# Substitutions in a minibinder against a CarD-like protein

The target is a CarD-like/TRCF RNAP-interacting domain-containing protein from Bacillota, or possibly one domain of it.

Target sequence: MTTNEKKVFHPTLGICTITEYDRKSDRITMISLDGNQSVIPYKNMDKAGVREIMDIATARLILDRIFHPAIHADYGKELSELLKMRNYSNIDMNALVDVYIYLMNWKYAERKCGMKNQECLERIQERLCDELAFVLDVGKEQLIAHLIACYENLA

Starting binder, 79 residues: MTREDALEVAEKAFKEYKRRRENGEKVKYVDVLEEAAIEQHGDEAFPNKEQNPEAWAKATKFMSQVFLYGLDFLAEDER

The predicted pose of the binder on its target:
Amino acid sequence: MTTNEKKVFHPTLGICTITEYDRKSDRITMISLDGNQSVIPYKNMDKAGVREIMDIATARLILDRIFHPAIHADYGKELSELLKMRNYSNIDMNALVDVYIYLMNWKYAERKCGMKNQECLERIQERLCDELAFVLDVGKEQLIAHLIACYENLA
Amino acid sequence: MTREDALEVAEKAFKEYKRRRENGEKVKYVDVLEEAAIEQHGDEAFPNKEQNPEAWAKATKFMSQVFLYGLDFLAEDER
């Protein structure tokens, strides 16, 4: 096993492959699935929010939570905190999933509109569903379509 | 379309997915899961929402079960 094939999750770039570790400069080079390159000091990886890709068991449990939402919970405080954030690099995954469930219900079951909530939903969806689709080897757009249908069916 | 039906569809889809990937085909798992559901249940798996919203709701719940069981097979295979 080498560092040249390790997959990691970057909060801005999404899924990346580590292609090089330059020990002289202590820098890591990674390339996103879209071909975007990032070079950062190794000591800054944790602060930048770079982490290992979730395992399949974790992804399955998260997806199960999303497909079987607890809709009556009030996540307004957690949502307000996320709306203040400019970078989701240090957000707890459970909180991210909870807000995603809330926003999916808000948009697709309750059929509400709002620019700030819509932007937040899109950002969370991009982060969460990119990783889920990658880990589970499913098409991201098809995954999202199934999730949308699930929440539309709650109405 | 029962929970046992969803498990059966997912198992068939998983076996077919492995067969196709071992033969070098580039397929996405979700496509094979949907194909298996159509093979087993026909149009019942994907009814028209506007024409029959109740059937659509049942099929949506069924497909969620198929998808989750399909991911269980995938996770077990990676063990």
């Amino acid at each position: 096993m080498t560092t040249n094939e390790k997959k990691v999750f970057h909060p801005t770039l999404g899924i990346c492959t580590i292609t090089e570790y330059d020990r002289k400069s202590d820098r890591i080079t990674m390339i996103s699935l879209d071909g975007n390159q990032s070079v950062i000091p190794y000591k800054n990886m944790d602060k930048a929010g770079v982490r290992e890709i979730m395992d399949i068991a974790t992804a399955r449990l998260i997806l199960d939570r999303i497909f079987h939402p607890a809709i009556h919970a009030d996540y307004g405080k957690e949502l307000s905190e996320l709306l203040k954030m400019r970078n989701y690099s240090n957000i707890d995954m459970n909180a991210l999933v909870d807000v995603y469930i809330y926003l999916m219900n808000w948009k697709y079951a309750e059929r509400k509109c709002g620019m700030k909530n819509q932007e937040c939903l899109e950002r969370i969806q991009e982060r969460l569903c990119d990783e889920l689709a990658f880990v589970l080897d499913v098409g991201k757009e098809q995954l999202i379509a199934h999730l949308i249908a699930c929440y539309e069916n709650l109405a | 379309m029962t929970r046992e039906d969803a498990l059966e569809v997912a198992e068939k889809a998983f076996k077919e997915y492995k067969r196709r990937r071992e033969n070098g085909e580039k397929v996405k798992y979700v496509d094979v899961l949907e194909e298996a559901a159509i093979e087993q249940h026909g149009d019942e798996a994907f009814p028209n929402k506007e024409q029959n919203p109740e059937a659509w709701a049942k099929a949506t719940k069924f497909m969620s079960q198929v998808f989750l069981y399909g991911l269980d097979f995938l996770a077990e295979d990676e063990r």

The site on the target spans two stretches, Ile56 to His68 and Leu136 to Asn153. It is mostly helical and mixes hydrophobic side chains with charged ones such as Arg60, Asp137 and Glu152.

All structures and binding outcomes here are computed predictions, not measurements. Each variant is made from, and compared with, the parent, meaning the best design so far. Substitutions are always in the binder.

## Ser64Phe/Phe67Val

Problem. In binder helix 3, Ser64 touches target Phe67, while the binder's own Phe67 lies against target Phe67, Val138 and Leu143. What follows from Ser64Phe/Phe67Val?

Solution. The variant ranks far worse and has no reliable pose. A ring at 64 may crowd the target, or valine at 67 may leave a hydrophobic gap; the pair cannot separate these effects.

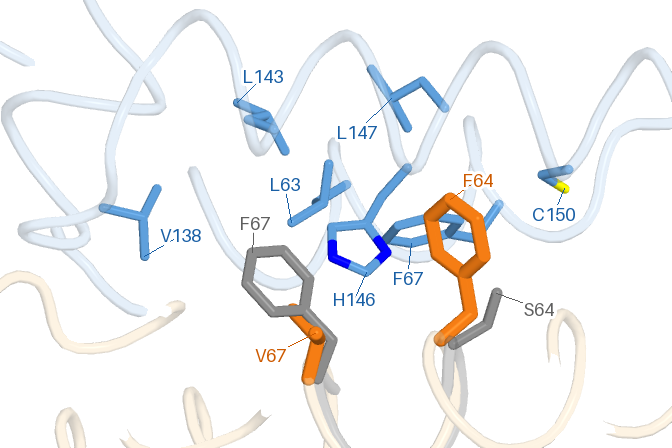
Ser64Phe/Phe67Val is laid onto the parent's pose, with old side chains gray, new ones orange and target residues, including Phe67, Val138 and Leu143, blue. The close-ups each come from a single predicted structure, whose polar contacts are dashed; only those that persist from model to model count as bonds in the text.

## Asp72Asn

Problem. Asp72, in binder helix 3, forms a salt bridge with target Arg60. How does the similarly sized asparagine compare?

Solution. Asp72Asn underperforms in silico, and its placement is uncertain. Asparagine can hydrogen-bond but is neutral, which suggests that the negative charge matters opposite the arginine.

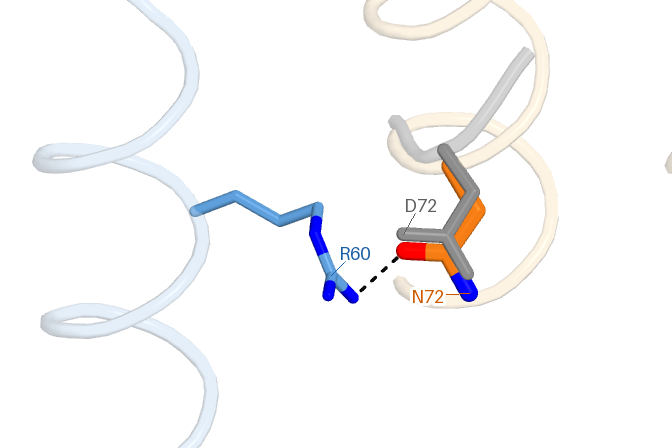
Asp72Asn is shown with target Arg60.

## Leu68Phe/Ala75Met

Problem. On binder helix 3, Leu68 nestles among target Arg60, Leu63, Asp64 and Phe67, and its backbone hydrogen-bonds to that arginine. Binder Ala75 touches target Ile56. What does enlarging both through Leu68Phe/Ala75Met do?

Solution. The calculation disfavors the pair and settles on no dependable complex. Both positions stay hydrophobic, so size or shape at either is the likelier difficulty.

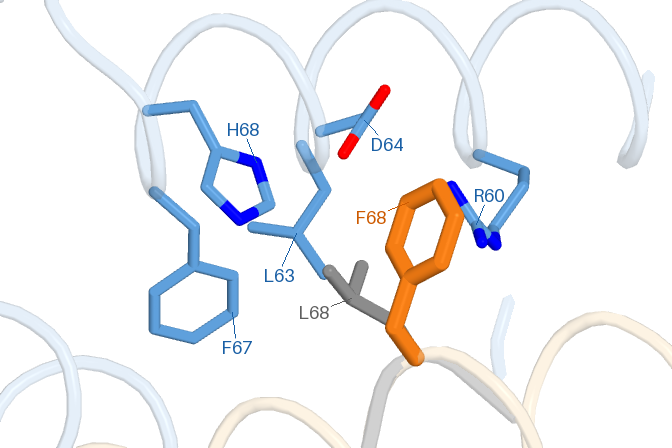
Leu68Phe is overlaid on the parent's pose near target Arg60, Leu63, Asp64 and Phe67.

## Ala75Glu

Problem. Binder Ala75 offers target Ile56 only a methyl group. How does a longer, charged glutamate fare?

Solution. Ala75Glu ranks worse than this parent. Placing a charge beside a hydrophobic residue may carry a cost in this setting, but there are no trustworthy contacts to confirm that.

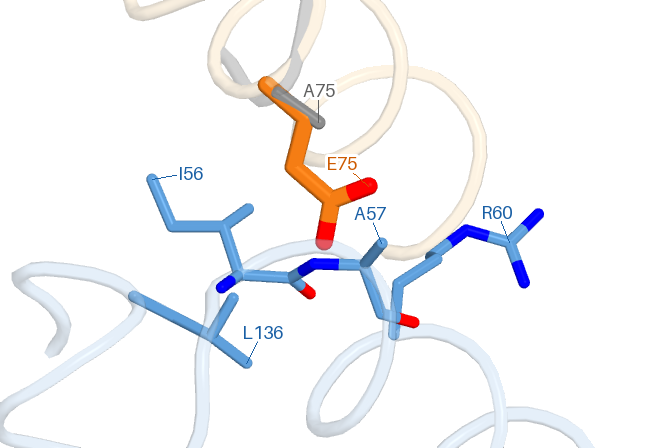
Ala75Glu is laid onto the parent's pose beside target Ile56, Ala57, Arg60 and Leu136.

## Trp56Arg

Problem. Trp56, in binder helix 3, rests on target Ala149 and Asn153. What happens when arginine takes its place?

Solution. The substitution is expected to reduce affinity, and the binding geometry is unresolved. A flexible, charged chain probably covers this patch less well than a broad aromatic ring.

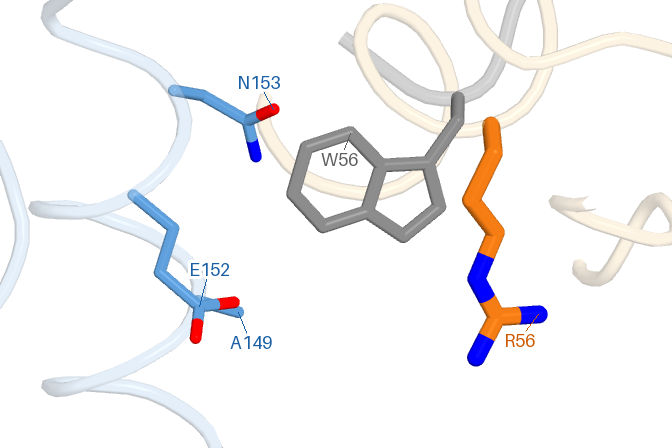
Trp56Arg appears with target Ala149, Glu152 and Asn153.

## Leu71Val

Problem. Leu71, also in binder helix 3, contacts target Arg60 and Leu136. What comes of shortening it to valine?

Solution. The variant ranks far better and becomes the parent. Val71 touches the same two target residues, so the contacts alone do not explain the gain. Perhaps the shorter side chain lets the helix settle more comfortably against the target.

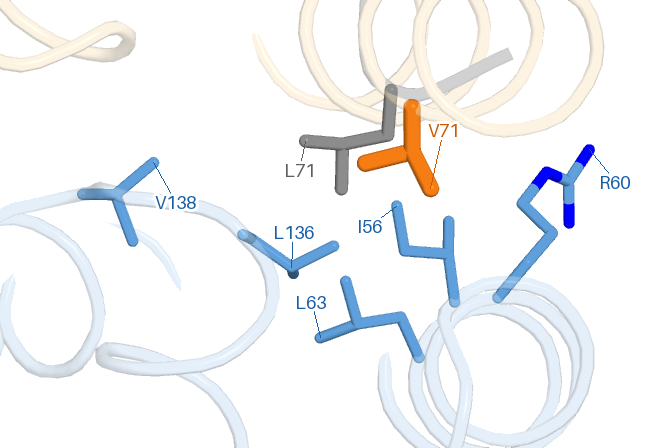
Leu71Val is shown among target Ile56, Arg60, Leu63, Leu136 and Val138.

## Lys28Arg/Ala57Val

Problem. Lys28, in a binder loop, leans on target Asp137 and forms a salt bridge with it. The backbone of Ala57, in binder helix 3, hydrogen-bonds to target Asn153. How does Lys28Arg/Ala57Val rank?

Solution. It ranks far worse, with no credible docking arrangement. Arginine keeps the charge but changes its geometry, while valine adds branching next to a backbone contact. Either could be responsible.

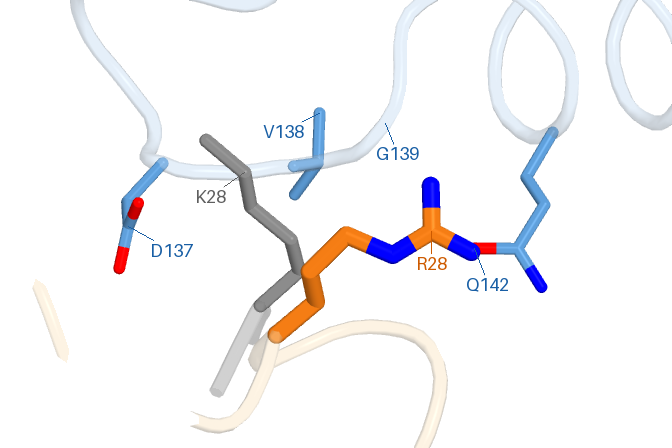
Lys28Arg appears beside target Asp137, Val138, Gly139 and Gln142.

## Phe67Gly/Leu68Trp

Problem. In this parent, binder Phe67 meets target Leu63, Phe67, Val138 and Leu143, and binder Leu68 meets target Arg60, Leu63, Asp64 and Phe67. What is the effect of Phe67Gly/Leu68Trp?

Solution. The calculation strongly disfavors it and cannot place the binder reliably. Glycine removes a well-connected ring and tends to loosen helices, and tryptophan may overfill the neighboring space. Their separate shares are unknown.

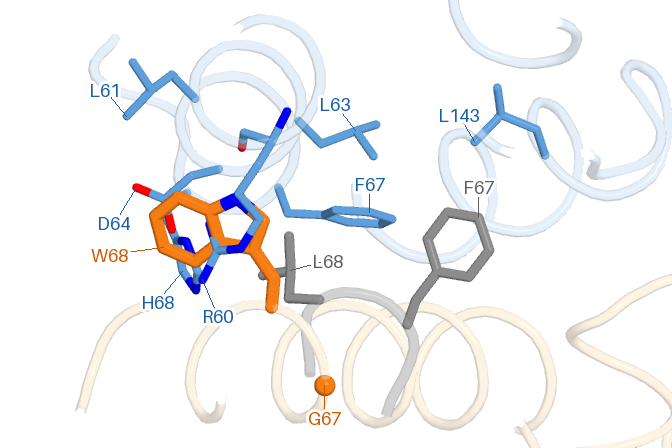
Phe67Gly/Leu68Trp is overlaid on the parent's pose near target Arg60, Leu63, Phe67 and Leu143.

## Lys28Ser

Problem. Binder Lys28 pairs its positive charge with target Asp137. What does a short, polar serine do in its place?

Solution. A large drop in affinity is predicted, and no clear pose emerges. Serine has neither lysine's reach nor its charge, so losing the salt bridge and the accompanying packing is the likely cause.

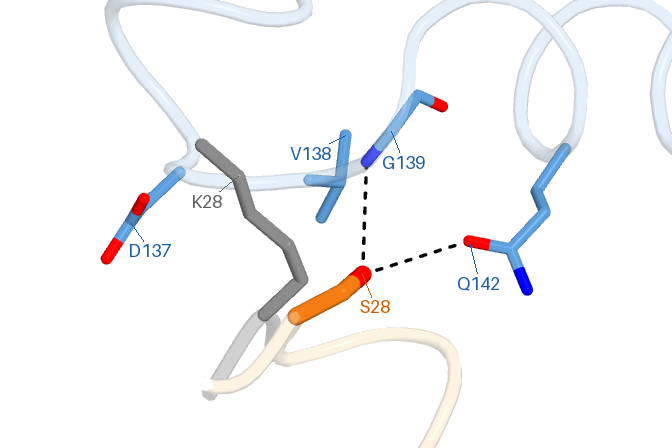
Lys28Ser is drawn with target Asp137, Val138, Gly139 and Gln142.

## Thr60Arg/Ser64Tyr

Problem. One turn apart on binder helix 3, Thr60 touches target Ala149 and Ser64 touches target Phe67. How does the bulkier Thr60Arg/Ser64Tyr compare?

Solution. It underperforms badly in silico, leaving the new contacts undetermined. Both variants with a ring at 64 fare poorly, which hints at limited room, although neither isolates that position.

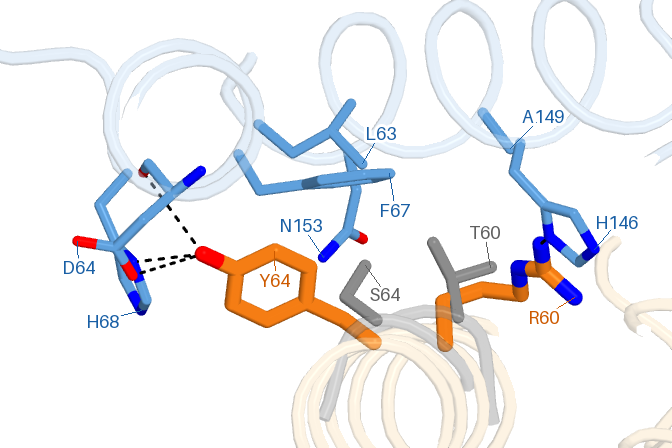
Thr60Arg/Ser64Tyr is shown with target residues including Phe67, His146, Ala149 and Asn153.

## Ala57Tyr

Problem. Binder Ala57 engages target Asn153 through its backbone. What follows when its side chain becomes tyrosine?

Solution. Ala57Tyr ranks far worse and yields no convincing complex. A backbone hydrogen bond implies a close approach, so there may be too little space for a large ring.

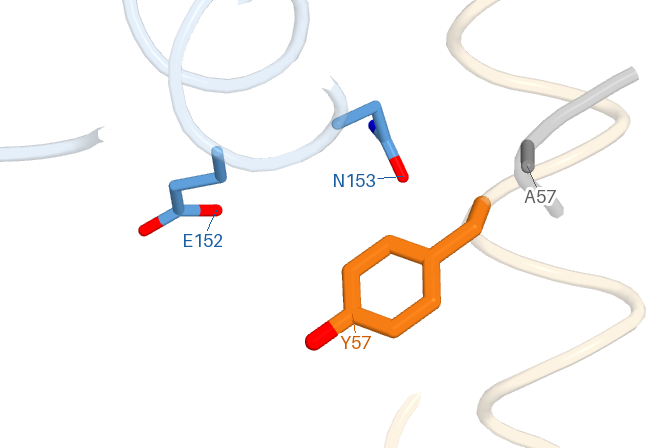
Ala57Tyr appears near target Glu152 and Asn153.

## Tyr29Glu/Glu78Lys

Problem. Tyr29, in binder helix 2, shares a backbone-to-backbone hydrogen bond with target Asp137. Glu78, in binder helix 3, rests against target Ile56. What do the charge changes of Tyr29Glu/Glu78Lys bring?

Solution. They are expected to reduce affinity sharply, and the pose is indeterminate. Glutamate at 29 might repel target Asp137 or unsettle the binder's fold, but the charge reversal at 78 could also contribute.

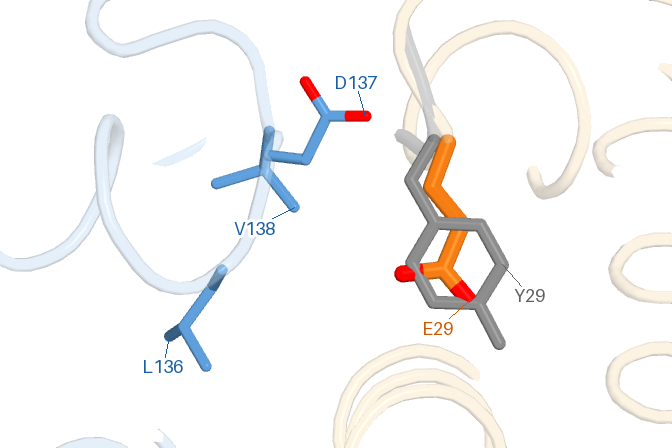
Tyr29Glu is drawn beside target Leu136, Asp137 and Val138.

## Leu68Arg

Problem. Binder Leu68 contacts the target's hydrophobic Leu63 and Phe67 as well as its charged Arg60 and Asp64. How does arginine fare in this mixed setting?

Solution. Leu68Arg is heavily disfavored by the calculation, with no well-defined binding mode. Any attraction to target Asp64 is probably outweighed by poorer hydrophobic packing or repulsion from target Arg60.

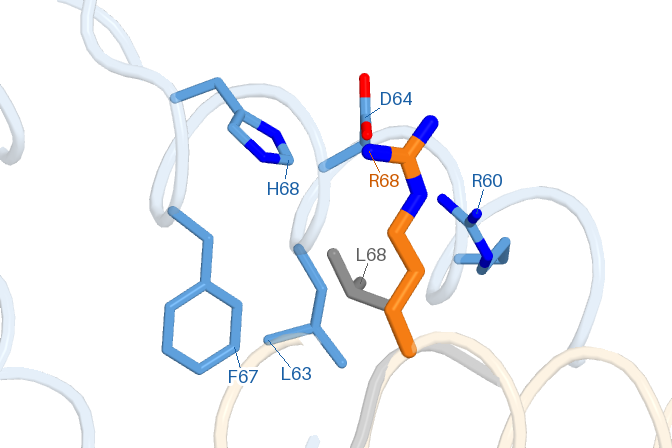
Leu68Arg is laid onto the parent's pose among target Arg60, Leu63, Asp64 and Phe67.

## Lys49Phe

Problem. Lys49, in a binder loop, forms a salt bridge with target Glu152 but also sits near the like charge of target Arg111. What is the net effect of an uncharged phenylalanine?

Solution. The variant ranks far below the parent, and its contacts cannot be read reliably. The salt bridge may be worth more than relief from the repulsion, and a hydrophobic ring seems ill suited to these charged surroundings.

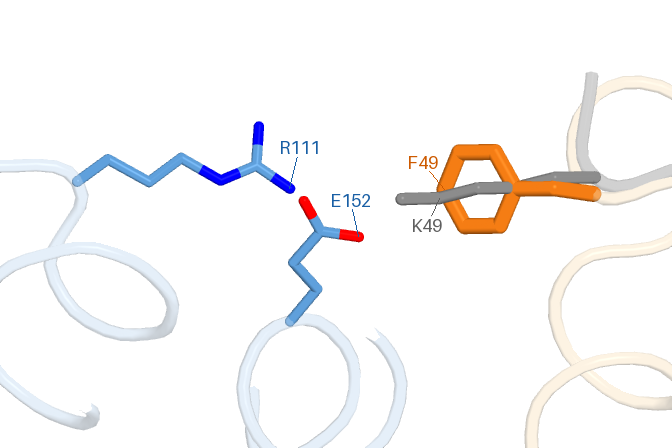
Lys49Phe is shown with target Arg111 and Glu152.

## Val30Leu/Ala75Glu

Problem. Val30, in binder helix 2, sits against target Val138 and Gln142, while binder Ala75 now only grazes target Ile56. How does Val30Leu/Ala75Glu perform?

Solution. It outperforms the parent in silico, and both substitutions are carried forward. Leu30 keeps valine's partners and also reaches target His146, Glu75 lies against target Ile56 and Ala57, and binder Phe67 gains contact with target Leu136. Fuller packing plausibly explains the gain. Ala75Glu alone ranks worse in the starting binder, but that design has Leu71, so the comparison cannot assign the credit here.

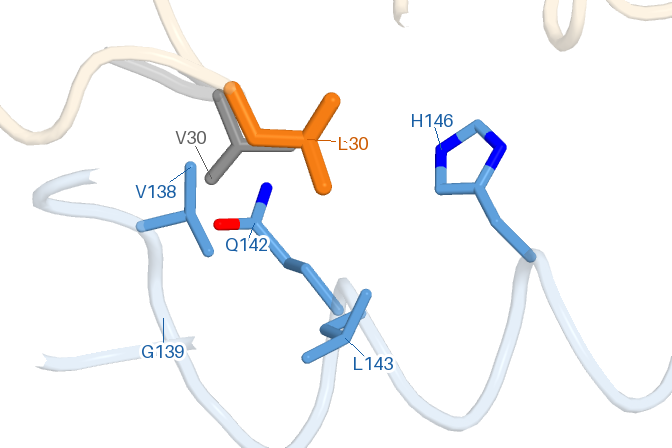
Val30Leu appears with target Val138, Gln142, Leu143 and His146.

## Val27Met/Leu30Ala

Problem. Val27, in a binder loop, brushes target Asp137, and binder Leu30 spans target Val138, Gln142 and His146. What results from lengthening one and shortening the other in Val27Met/Leu30Ala?

Solution. The pair ranks far worse. Met27 still makes only a glancing contact, and Ala30 no longer reaches target His146. Binder Phe67 picks up that histidine but loses target Leu63, Phe67 and Leu136. The ring may be shifting toward space vacated by leucine, though an effect of methionine is not excluded.

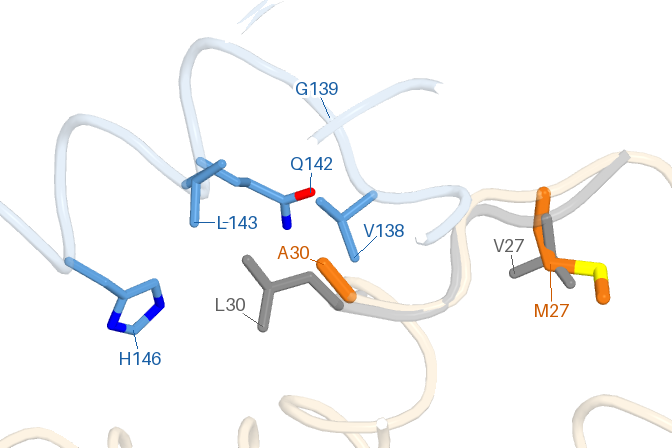
Val27Met/Leu30Ala is drawn with target Val138, Gln142, Leu143 and His146.

## Thr60Ala

Problem. Binder Thr60 rests on target Ala149. What does trimming it to alanine do?

Solution. The ranking is essentially unchanged, and the parent is kept. Ala60 still touches target Ala149, so threonine's hydroxyl appears dispensable. Binder Trp56 loses contact with target Glu152 and Asn153, and binder Ala57 trades its hydrogen bond to that asparagine for packing. These changes seem either minor or mutually offsetting.

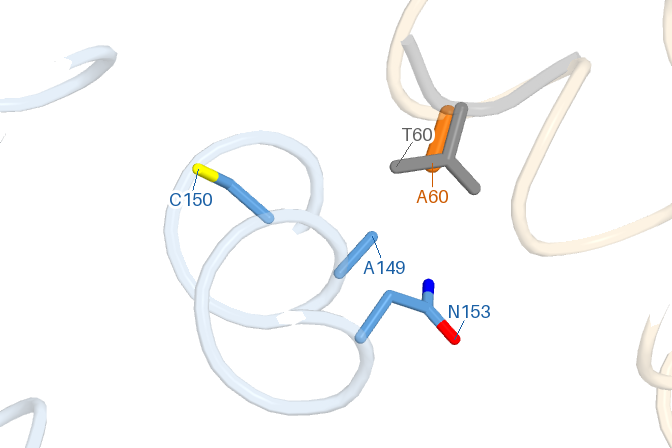
Thr60Ala is shown beside target Ala149, Cys150 and Asn153.

## Val30Leu/Leu71Val/Ala75Glu

The best design overall carries these three substitutions. It ranks far better than the start, and its interface is predicted with confidence.

Final binder: MTREDALEVAEKAFKEYKRRRENGEKVKYLDVLEEAAIEQHGDEAFPNKEQNPEAWAKATKFMSQVFLYGVDFLEEDER

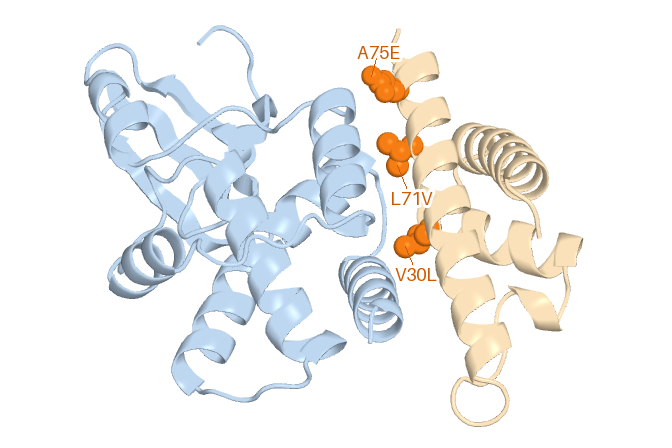
The whole final complex shows the target in pale blue and the binder in pale orange, with side chains that differ from the start as orange spheres.

## What this target wants from a binder

The predictions favor a hydrophobic center with closely matched side-chain sizes. Binder Phe67 and Leu68 together cover target Leu63, Phe67, Leu136, Val138 and Leu143. Beside them, valine is much preferred to leucine at binder position 71. Leucine at 30 extends the packing to target His146 and is favored together with glutamate at 75. Toward target Ala149, binder position 56 does better with tryptophan than arginine, and 60 accepts threonine or alanine.

Around this center, the predictions favor complementary charges: binder Lys28 opposite target Asp137, binder Lys49 opposite target Glu152, and binder Asp72 opposite target Arg60. Further modelled polar contacts, untested by substitution, link binder Tyr17 and Arg21 to target Asp137, and binder Asp31 and Glu34 to target Gln142.

The calculation disfavors removing any of the three tested salt bridges, putting arginine at binder position 68 or putting tyrosine at 57. Paired substitutions also argue, less directly, against shrinking binder residues 30 or 67 and against aromatic bulk at 64 or 68.